# Shaping a nanobody against a Pseudomonas DUF2591 protein

The starting design is a nanobody that sits across helices, strands and loops of a DUF2591 domain-containing protein from Pseudomonas, using all three CDR loops and part of its framework. All structures and outcomes here come from computation, not from experiment.

Target: MIELETAALEGEPLGWAVGIALGLHLEVAPPEYGNCWRTFARYRYIATERIARYNPHEDWALGGPVSEMLELSTGPAEWDRDGKCVLRRAQAKGTDVCFEHASQLVASMRAVVYARLGRTVLVPKELC

Starting design: EVQLVESGGGLVQAGGSLRLSCVASGIDVDSFFLAWYRQPPGNERDWVATIILEDIGYADSVKGRFTVSRDNAKNTLYLQMNSLEPEDTATYYCWDVFDRIWGQGTLVTVSS

Predicted starting complex, target first:
């Protein structure tokens, strides 16, 4: 386990931190066929445990419901000279920090982690 | 195989109440990540409520009027809808986040 700044989280470390913030049962899987270490969530299915890929930082089906549940304030933050949005922002209700990233999901998931776990989080070294 | 079946929709007068059910098979509702969505006629699906383990969240438009609950013995997620308004008219869907399964939907029509 290593300690990372919430504002710097991305990729698999971010997905892990979101799962921890929600109280999910997480596992990491070793590299396979060009994939790095990846995060999975364990859940029950007819009294049998199952796993599912847990990547809310890049999958709207996973990250969207979490963003809405925590009532994130989201939207564009910065535009280039051609009027194209190049940064997005997210802030959880009742918190004092706004997170920015080119990806709305990344900014939003950082805000979730901050709201539940604070400025730093412990992440498995294998994901980094 | 995970399946979700919604029921309880129908026609109701404004100010009335309905309880929607989402019966799950292939998962246990008490150990899981579920959500309610709705799709008004001619519009996109909108988030209504999410339940993750012990956490429940609601959209601002339904707070104080809608309540999510579950009955583990019946493996059923409920949406209790009170003080219904015409703007609540939509097809309501249950969503299983991990398995990415939608139910078929149940239509709610609120008349003035």
């Amino acid at each position: 386990m290593i300690e990372l700044e919430t504002a710097a989280l991305e990729g698999e470390p971010l997905g892990w931190a979101v799962g921890i913030a929600l109280g999910l049962h997480l596992e990491v899987a070793p590299p396979e066929y060009g994939n790095c270490w990846r995060t999975f969530a364990r859940y029950r299915y007819i009294a049998t445990e199952r796993i599912a890929r847990y990547n809310p930082h890049e999958d709207w089906a996973l990250g969207g419901p979490v963003s809405e549940m925590l009532e994130l304030s989201t939207g564009p933050a910065e535009w280039d000279r051609d009027g194209k949005c190049v940064l997005r922002r997210a802030q959880a209700k009742g918190t004092d920090v706004c997170f920015e990233h080119a990806s709305q999901l990344v900014a939003s998931m950082r805000a979730v982690v901050y709201a539940r776990l604070g400025r730093t989080v412990l992440v498995p070294k294998e994901l980094c | 195989e995970v399946q979700l079946v919604e029921s309880g929709g129908g026609l109701v007068q404004a100010g009335g109440s309905l309880r929607l059910s989402c019966v799950a098979s292939g998962i246990d509702v008490d150990s899981f990540f579920l959500a309610w969505y709705r799709q008004p006629p001619g519009n996109e699906r909108d988030w209504v409520a999410t339940i993750i383990l012990e956490d429940i969240g609601y959209a601002d438009s339904v707070k104080g009027r809608f309540t999510v609950s579950r009955d583990n013995a019946k493996n059923t997620l409920y949406l209790q809808m009170n003080s219904l308004e015409p703007e609540d008219t939509a097809t309501y869907y249950c969503w299983d986040v991990f398995d990415r399964i939608w139910g078929q939907g149940t239509l709610v029509t609120v008349s003035s």

Numbering is sequential along each chain, not by an antibody scheme. The binder's Phe98 lies among target Leu24, Ala41, Tyr43, Ala52 and Tyr54, and its Phe33 rests on target Pro65 and Val66. CDR2 covers target Met69, while the binder's N-terminus meets target Tyr45.

## 1. Thr50Tyr and Ile52Phe

What happens when Thr50Tyr and Ile52Phe bring two aromatic rings into CDR2?

Result: The pair is predicted to destabilize the complex. Both original residues touch target Met69, and Ile52 also reaches target Leu22. The variant cannot be placed reliably. Crowding is plausible, but neither substitution can be blamed individually.

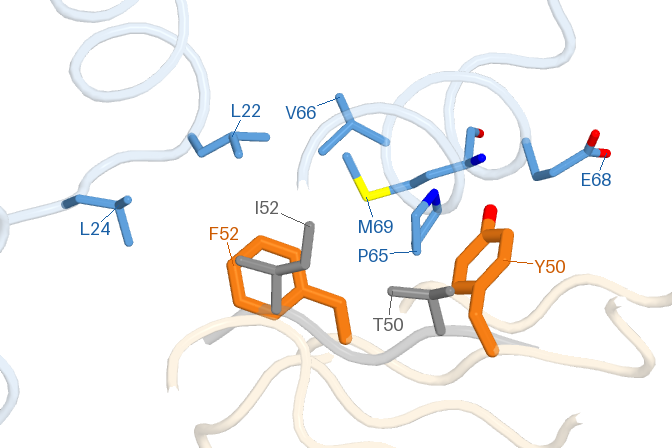
Thr50Tyr and Ile52Phe near target Leu22, Pro65 and Met69, with old side chains gray, new ones orange and target residues blue. The close-ups each come from a single predicted structure, whose polar contacts are dashed; the text counts only contacts that most of the models share.

## 2. Asp55Glu

Does lengthening an acidic CDR2 side chain with Asp55Glu matter?

Result: Asp55Glu is predicted to stabilize the complex and enters the running best. Glutamate keeps the salt bridge to target Arg116 but leaves target Met69, and binder Val2 gains a backbone hydrogen bond to target Tyr45. The extra reach may suit the charge pair.

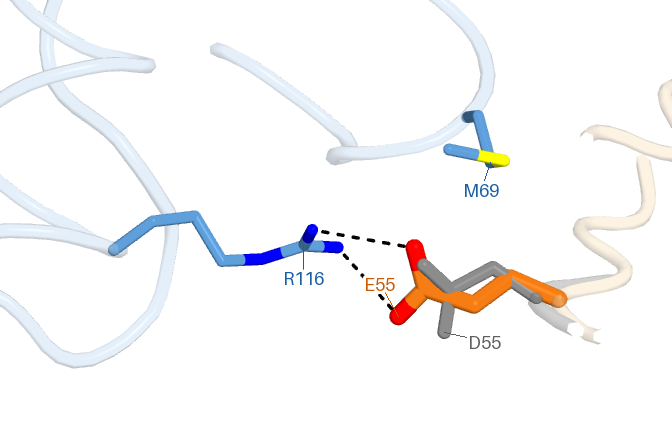
Asp55Glu beside target Met69 and Arg116.

## 3. Asp28Arg and Phe98Val

How does Asp28Arg in CDR1 fare together with Phe98Val in CDR3?

Result: Destabilization is predicted. In the running best, Asp28 only grazes target Arg44 and Ile46, while Phe98 nestles against target Leu24, Ala41, Tyr43 and Tyr54. No dependable arrangement emerges, so this variant cannot separate the charge reversal from the lost ring.

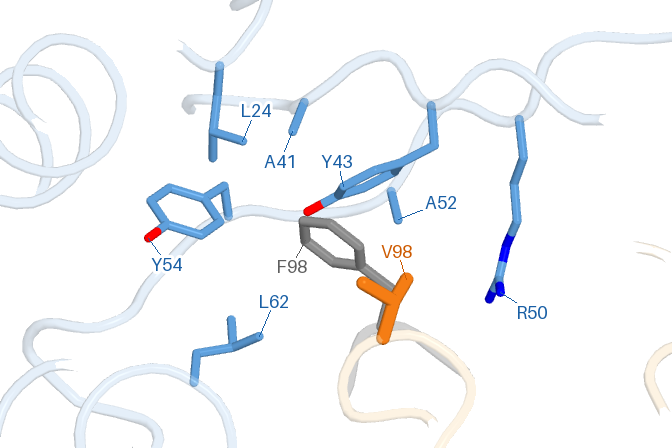
Phe98Val among target Leu24, Ala41, Tyr43 and Tyr54.

## 4. Gly26Tyr

What if Gly26Tyr adds a large side chain at the start of CDR1?

Result: This substitution is predicted to destabilize the complex. Glycine brushes target Tyr45 and Ile46, whereas tyrosine lies against both and forms a backbone hydrogen bond with Ile46. Binder Glu1, however, loses its bond to target Tyr45. Added contacts evidently need not bring a net gain.

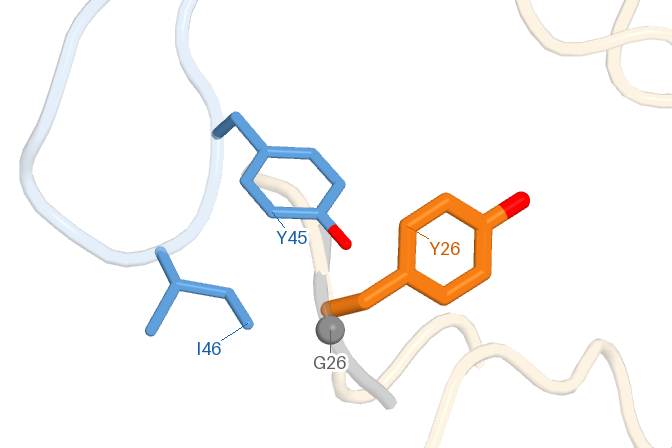
Gly26Tyr next to target Tyr45 and Ile46.

## 5. Phe98Val

What does Phe98Val do to the design on its own?

Result: Alone, it is predicted to destabilize the complex. Of the ring's target partners, valine retains only Tyr43, and the binder's N-terminus releases target Tyr45. Valine is probably too small to fill this hydrophobic site.

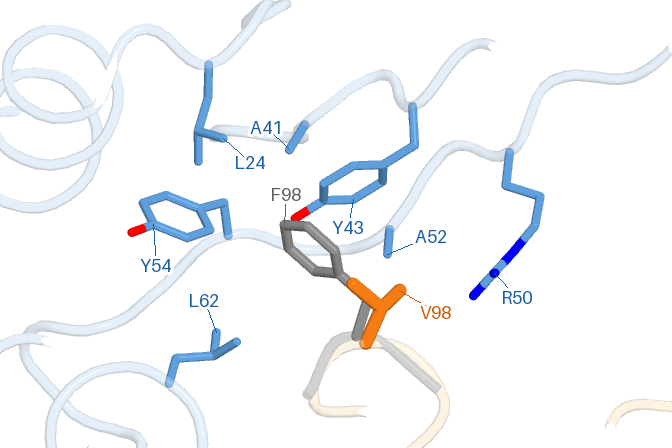
Phe98Val with target Leu24, Ala41, Tyr43 and Tyr54.

## 6. Phe33Leu

How does the complex respond when Phe33Leu makes an aromatic CDR1 residue aliphatic?

Result: The prediction is a destabilized complex. Phenylalanine rests on target Pro65 and Val66, but leucine merely skims target Leu24, and the N-terminal hydrogen bonds to target Tyr45 disappear. The broad ring seems to cover this helix better.

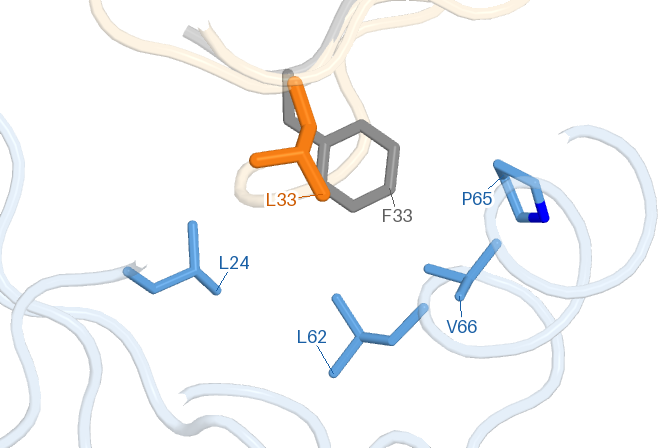
Phe33Leu near target Leu24, Pro65 and Val66.

## 7. Leu53Phe

And the opposite exchange, Leu53Phe in CDR2?

Result: It too is predicted to destabilize the complex. Contact shifts from target Gly23 to Leu24, and binder Val2 loses its hydrogen bond to target Tyr45. A ring against leucine is reasonable chemistry, so the local contacts do not explain the outcome.

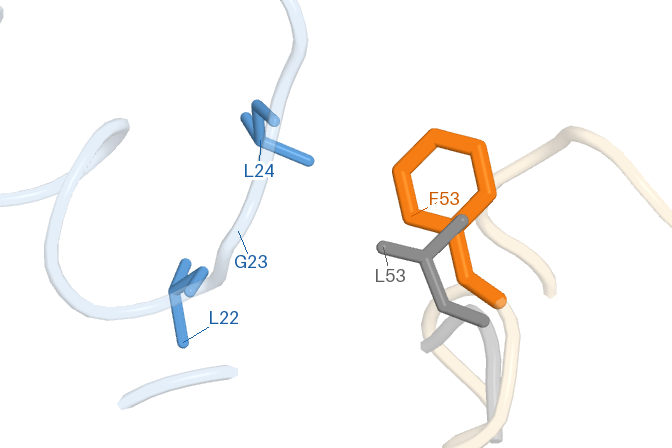
Leu53Phe beside target Leu22, Gly23 and Leu24.

## 8. Asp30Ser

What follows when Asp30Ser removes a negative charge from CDR1?

Result: The complex is predicted to be destabilized. Neither residue holds a lasting contact with the target. Elsewhere, binder Glu55 gains contact with target Met69 while binder Val2 loses its bond to target Tyr45, leaving the cause unclear.

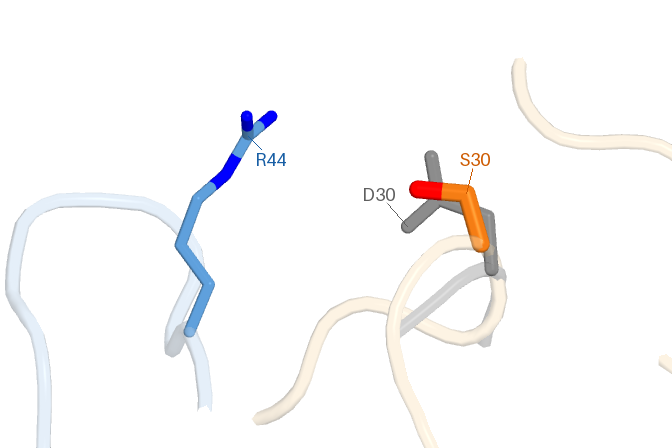
Asp30Ser with target Arg44.

## 9. Ser31Trp and Glu55Thr

What comes of combining Ser31Trp in CDR1 with Glu55Thr in CDR2?

Result: Together they are predicted to destabilize the complex strongly. Beforehand, Ser31 touches target Arg44 and Glu55 pairs with target Arg116; afterwards, the binder's placement is uncertain. Threonine cannot form that salt bridge and tryptophan may be too bulky, so either could contribute.

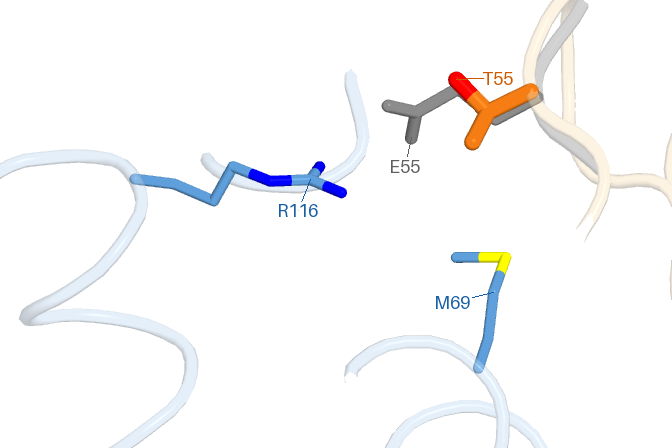
Glu55Thr near target Met69 and Arg116, with the variant overlaid on the earlier design's pose.

## 10. Asp28Arg and Phe33Leu

How do Asp28Arg and Phe33Leu behave as a pair within CDR1?

Result: The combination is predicted to destabilize the complex. Arg28 presses on target Arg44 and Ile46, which aspartate only grazes, bringing positive charges together. Leu33 loses the ring's hold on target Pro65 and Val66. A new hydrogen bond from binder Asp99 to target Tyr45 apparently does not compensate.

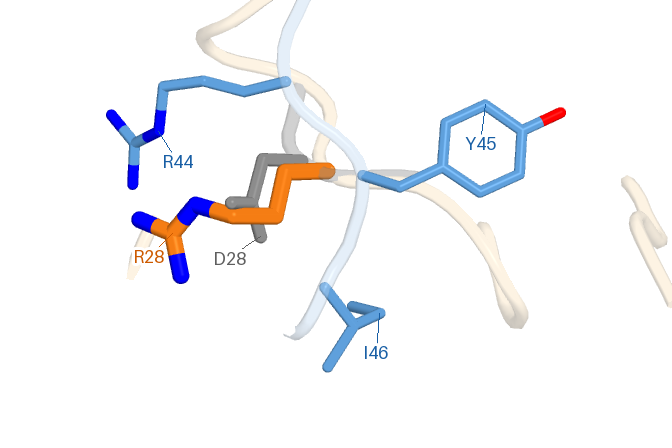
Asp28Arg near target Arg44, Tyr45 and Ile46.

## 11. Asp28Arg

What does the charge reversal Asp28Arg do by itself?

Result: Again, destabilization is predicted. Arginine turns a glancing contact with target Arg44 and Ile46 into a closer one, and the N-terminal hydrogen bonds to target Tyr45 are lost. Repulsion from Arg44 plausibly outweighs the added packing.

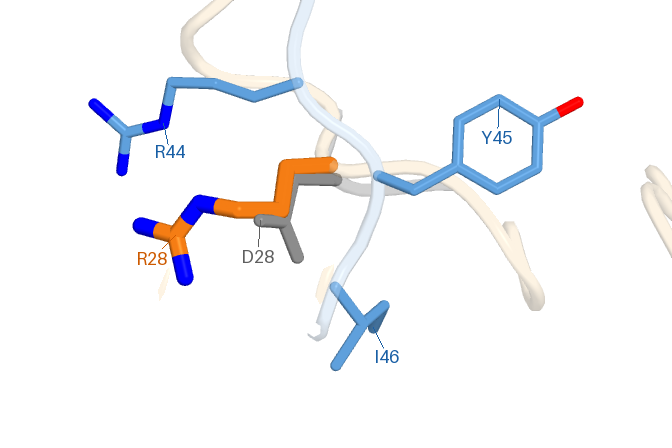
Asp28Arg alongside target Arg44, Tyr45 and Ile46.

## 12. Phe32Ile and Gly57Ser

Where do Phe32Ile in CDR1 and Gly57Ser in CDR2 take the design?

Result: They are predicted to stabilize the complex, and both join Glu55 in the running best. Phe32 has no lasting target contact, but Ile32 lies along target Tyr43, Arg44 and Tyr45, bonding backbone to backbone with Tyr43. Ser57 firms up glycine's faint contact with target Met69.

Binder Asp30 now engages target Arg44, Tyr45 and Ile46 as the N-terminus lets go. A reseated CDR1 may explain the gain, though neither substitution is tested alone.

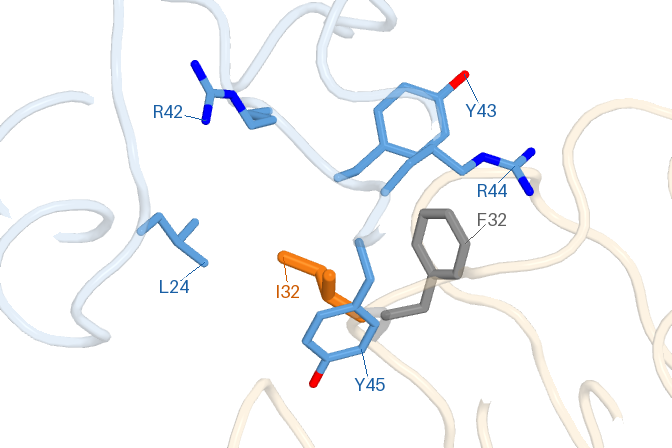
Phe32Ile beside target Tyr43, Arg44 and Tyr45.

## 13. Ile52Leu

Does moving a side chain's branch point, through Ile52Leu in CDR2, make a difference?

Result: Stabilization is predicted, and Leu52 is carried into the running best. Leucine keeps target Leu22 and Met69 but gives up Leu24. Binder Asp60 gains a salt bridge to target Lys93, while some packing elsewhere lapses. The benefit may come from a subtle shift in fit.

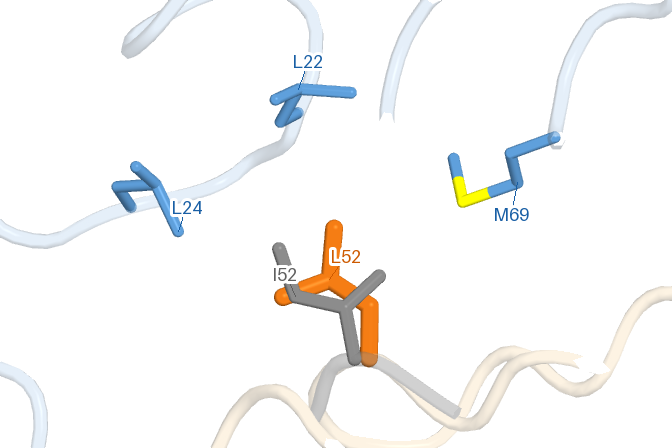
Ile52Leu among target Leu22, Leu24 and Met69.

## 14. Phe98Val

With CDR1 and CDR2 altered, how does Phe98Val fare now?

Result: It is predicted to destabilize the complex severely. The ring here touches target Ala41, Tyr43, Tyr54 and Leu62, whereas valine reaches only Tyr43. Binder Asp30 also loses contacts with target Arg44 and Tyr45, suggesting that an underfilled CDR3 site unsettles CDR1.

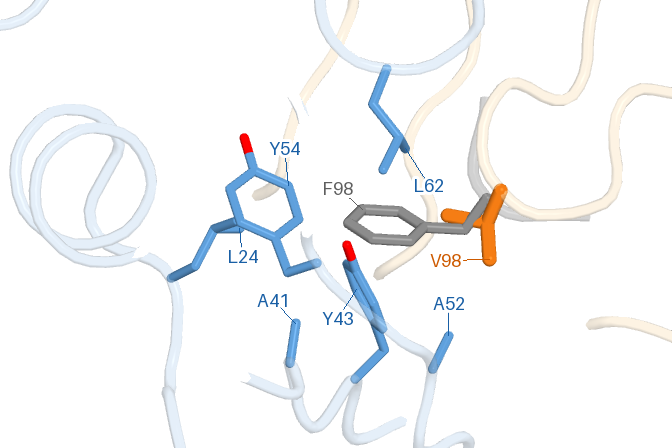
Phe98Val among target Ala41, Tyr43, Tyr54 and Leu62.

## 15. Phe98Tyr

What about Phe98Tyr, which keeps the CDR3 ring and adds a hydroxyl?

Result: A large destabilization is predicted. Phenylalanine fits against target Ala41, Tyr43, Tyr54 and Leu62, but the tyrosine variant yields no trustworthy structure of the complex. The site may lack room or a hydrogen-bond partner for the hydroxyl.

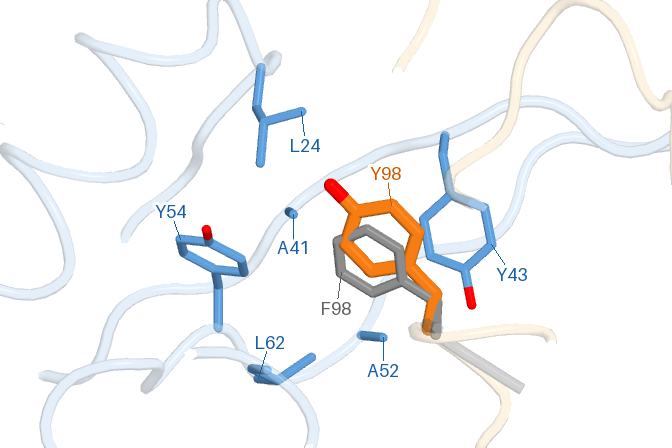
Phe98Tyr with target Ala41, Tyr43, Tyr54 and Leu62.

## 16. Thr50Val

What happens when Thr50Val swaps a hydroxyl for a methyl group in CDR2?

Result: The swap is predicted to destabilize the complex greatly. Valine keeps threonine's contact with target Met69 and adds Pro65, so local packing does not explain the loss. Farther away, binder Asp30 loses contacts with target Arg44 and Tyr45 while binder Gly26 and Ile27 take up Tyr45, a rearrangement that may be costly.

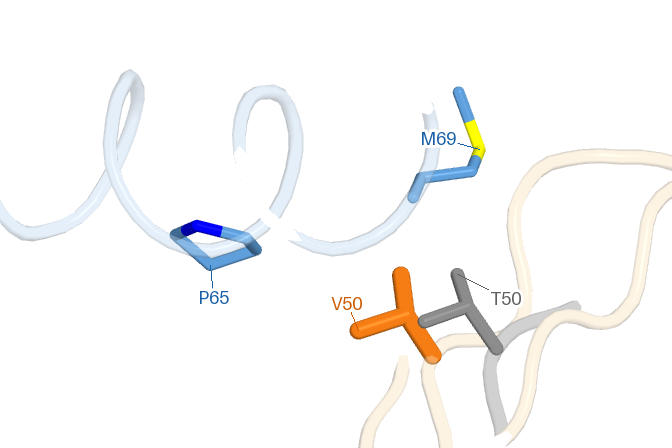
Thr50Val beside target Pro65 and Met69.

## What this target wants from a binder

The best design overall is variant 13, carrying Phe32Ile, Ile52Leu, Asp55Glu and Gly57Ser. Its interface is modelled with confidence, and its complex is predicted to be far more stable than the starting one.

Final design: EVQLVESGGGLVQAGGSLRLSCVASGIDVDSIFLAWYRQPPGNERDWVATILLEEISYADSVKGRFTVSRDNAKNTLYLQMNSLEPEDTATYYCWDVFDRIWGQGTLVTVSS

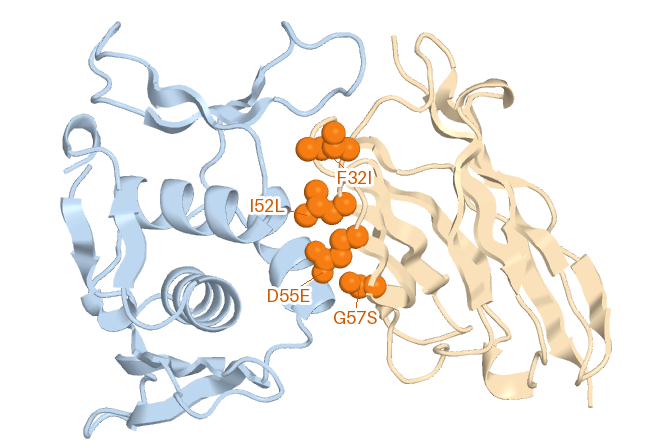
The whole final complex, with the target pale blue, the binder pale orange and side chains that differ from the start as orange spheres.

The predictions favor phenylalanine at binder position 98, against target Ala41, Tyr43, Tyr54 and Leu62, and at position 33, over target Pro65 and Val66. In CDR2 they favor a small polar threonine at 50 and an aliphatic leucine at 52 around target Met69, leucine over phenylalanine at 53, and glutamate at 55 to pair with target Arg116.

They also favor Ile32 and Ser57 as a pair, with binder Ile32 and Asp30 holding the target loop from Tyr43 to Ala47 through packing and hydrogen bonds to its backbone. Salt bridges from binder Asp60, Lys63, Asp99 and Arg100 to target Lys93, Glu71, Arg44 and Asp59, respectively, add to the modelled interface, though no variant tests them.

The predictions argue against shrinking either phenylalanine, adding a hydroxyl at 98, placing valine at 50 or tyrosine at 26, and setting a positive charge beside target Arg44. Even a conservative substitution can rearrange distant contacts, so each is best judged across the whole interface.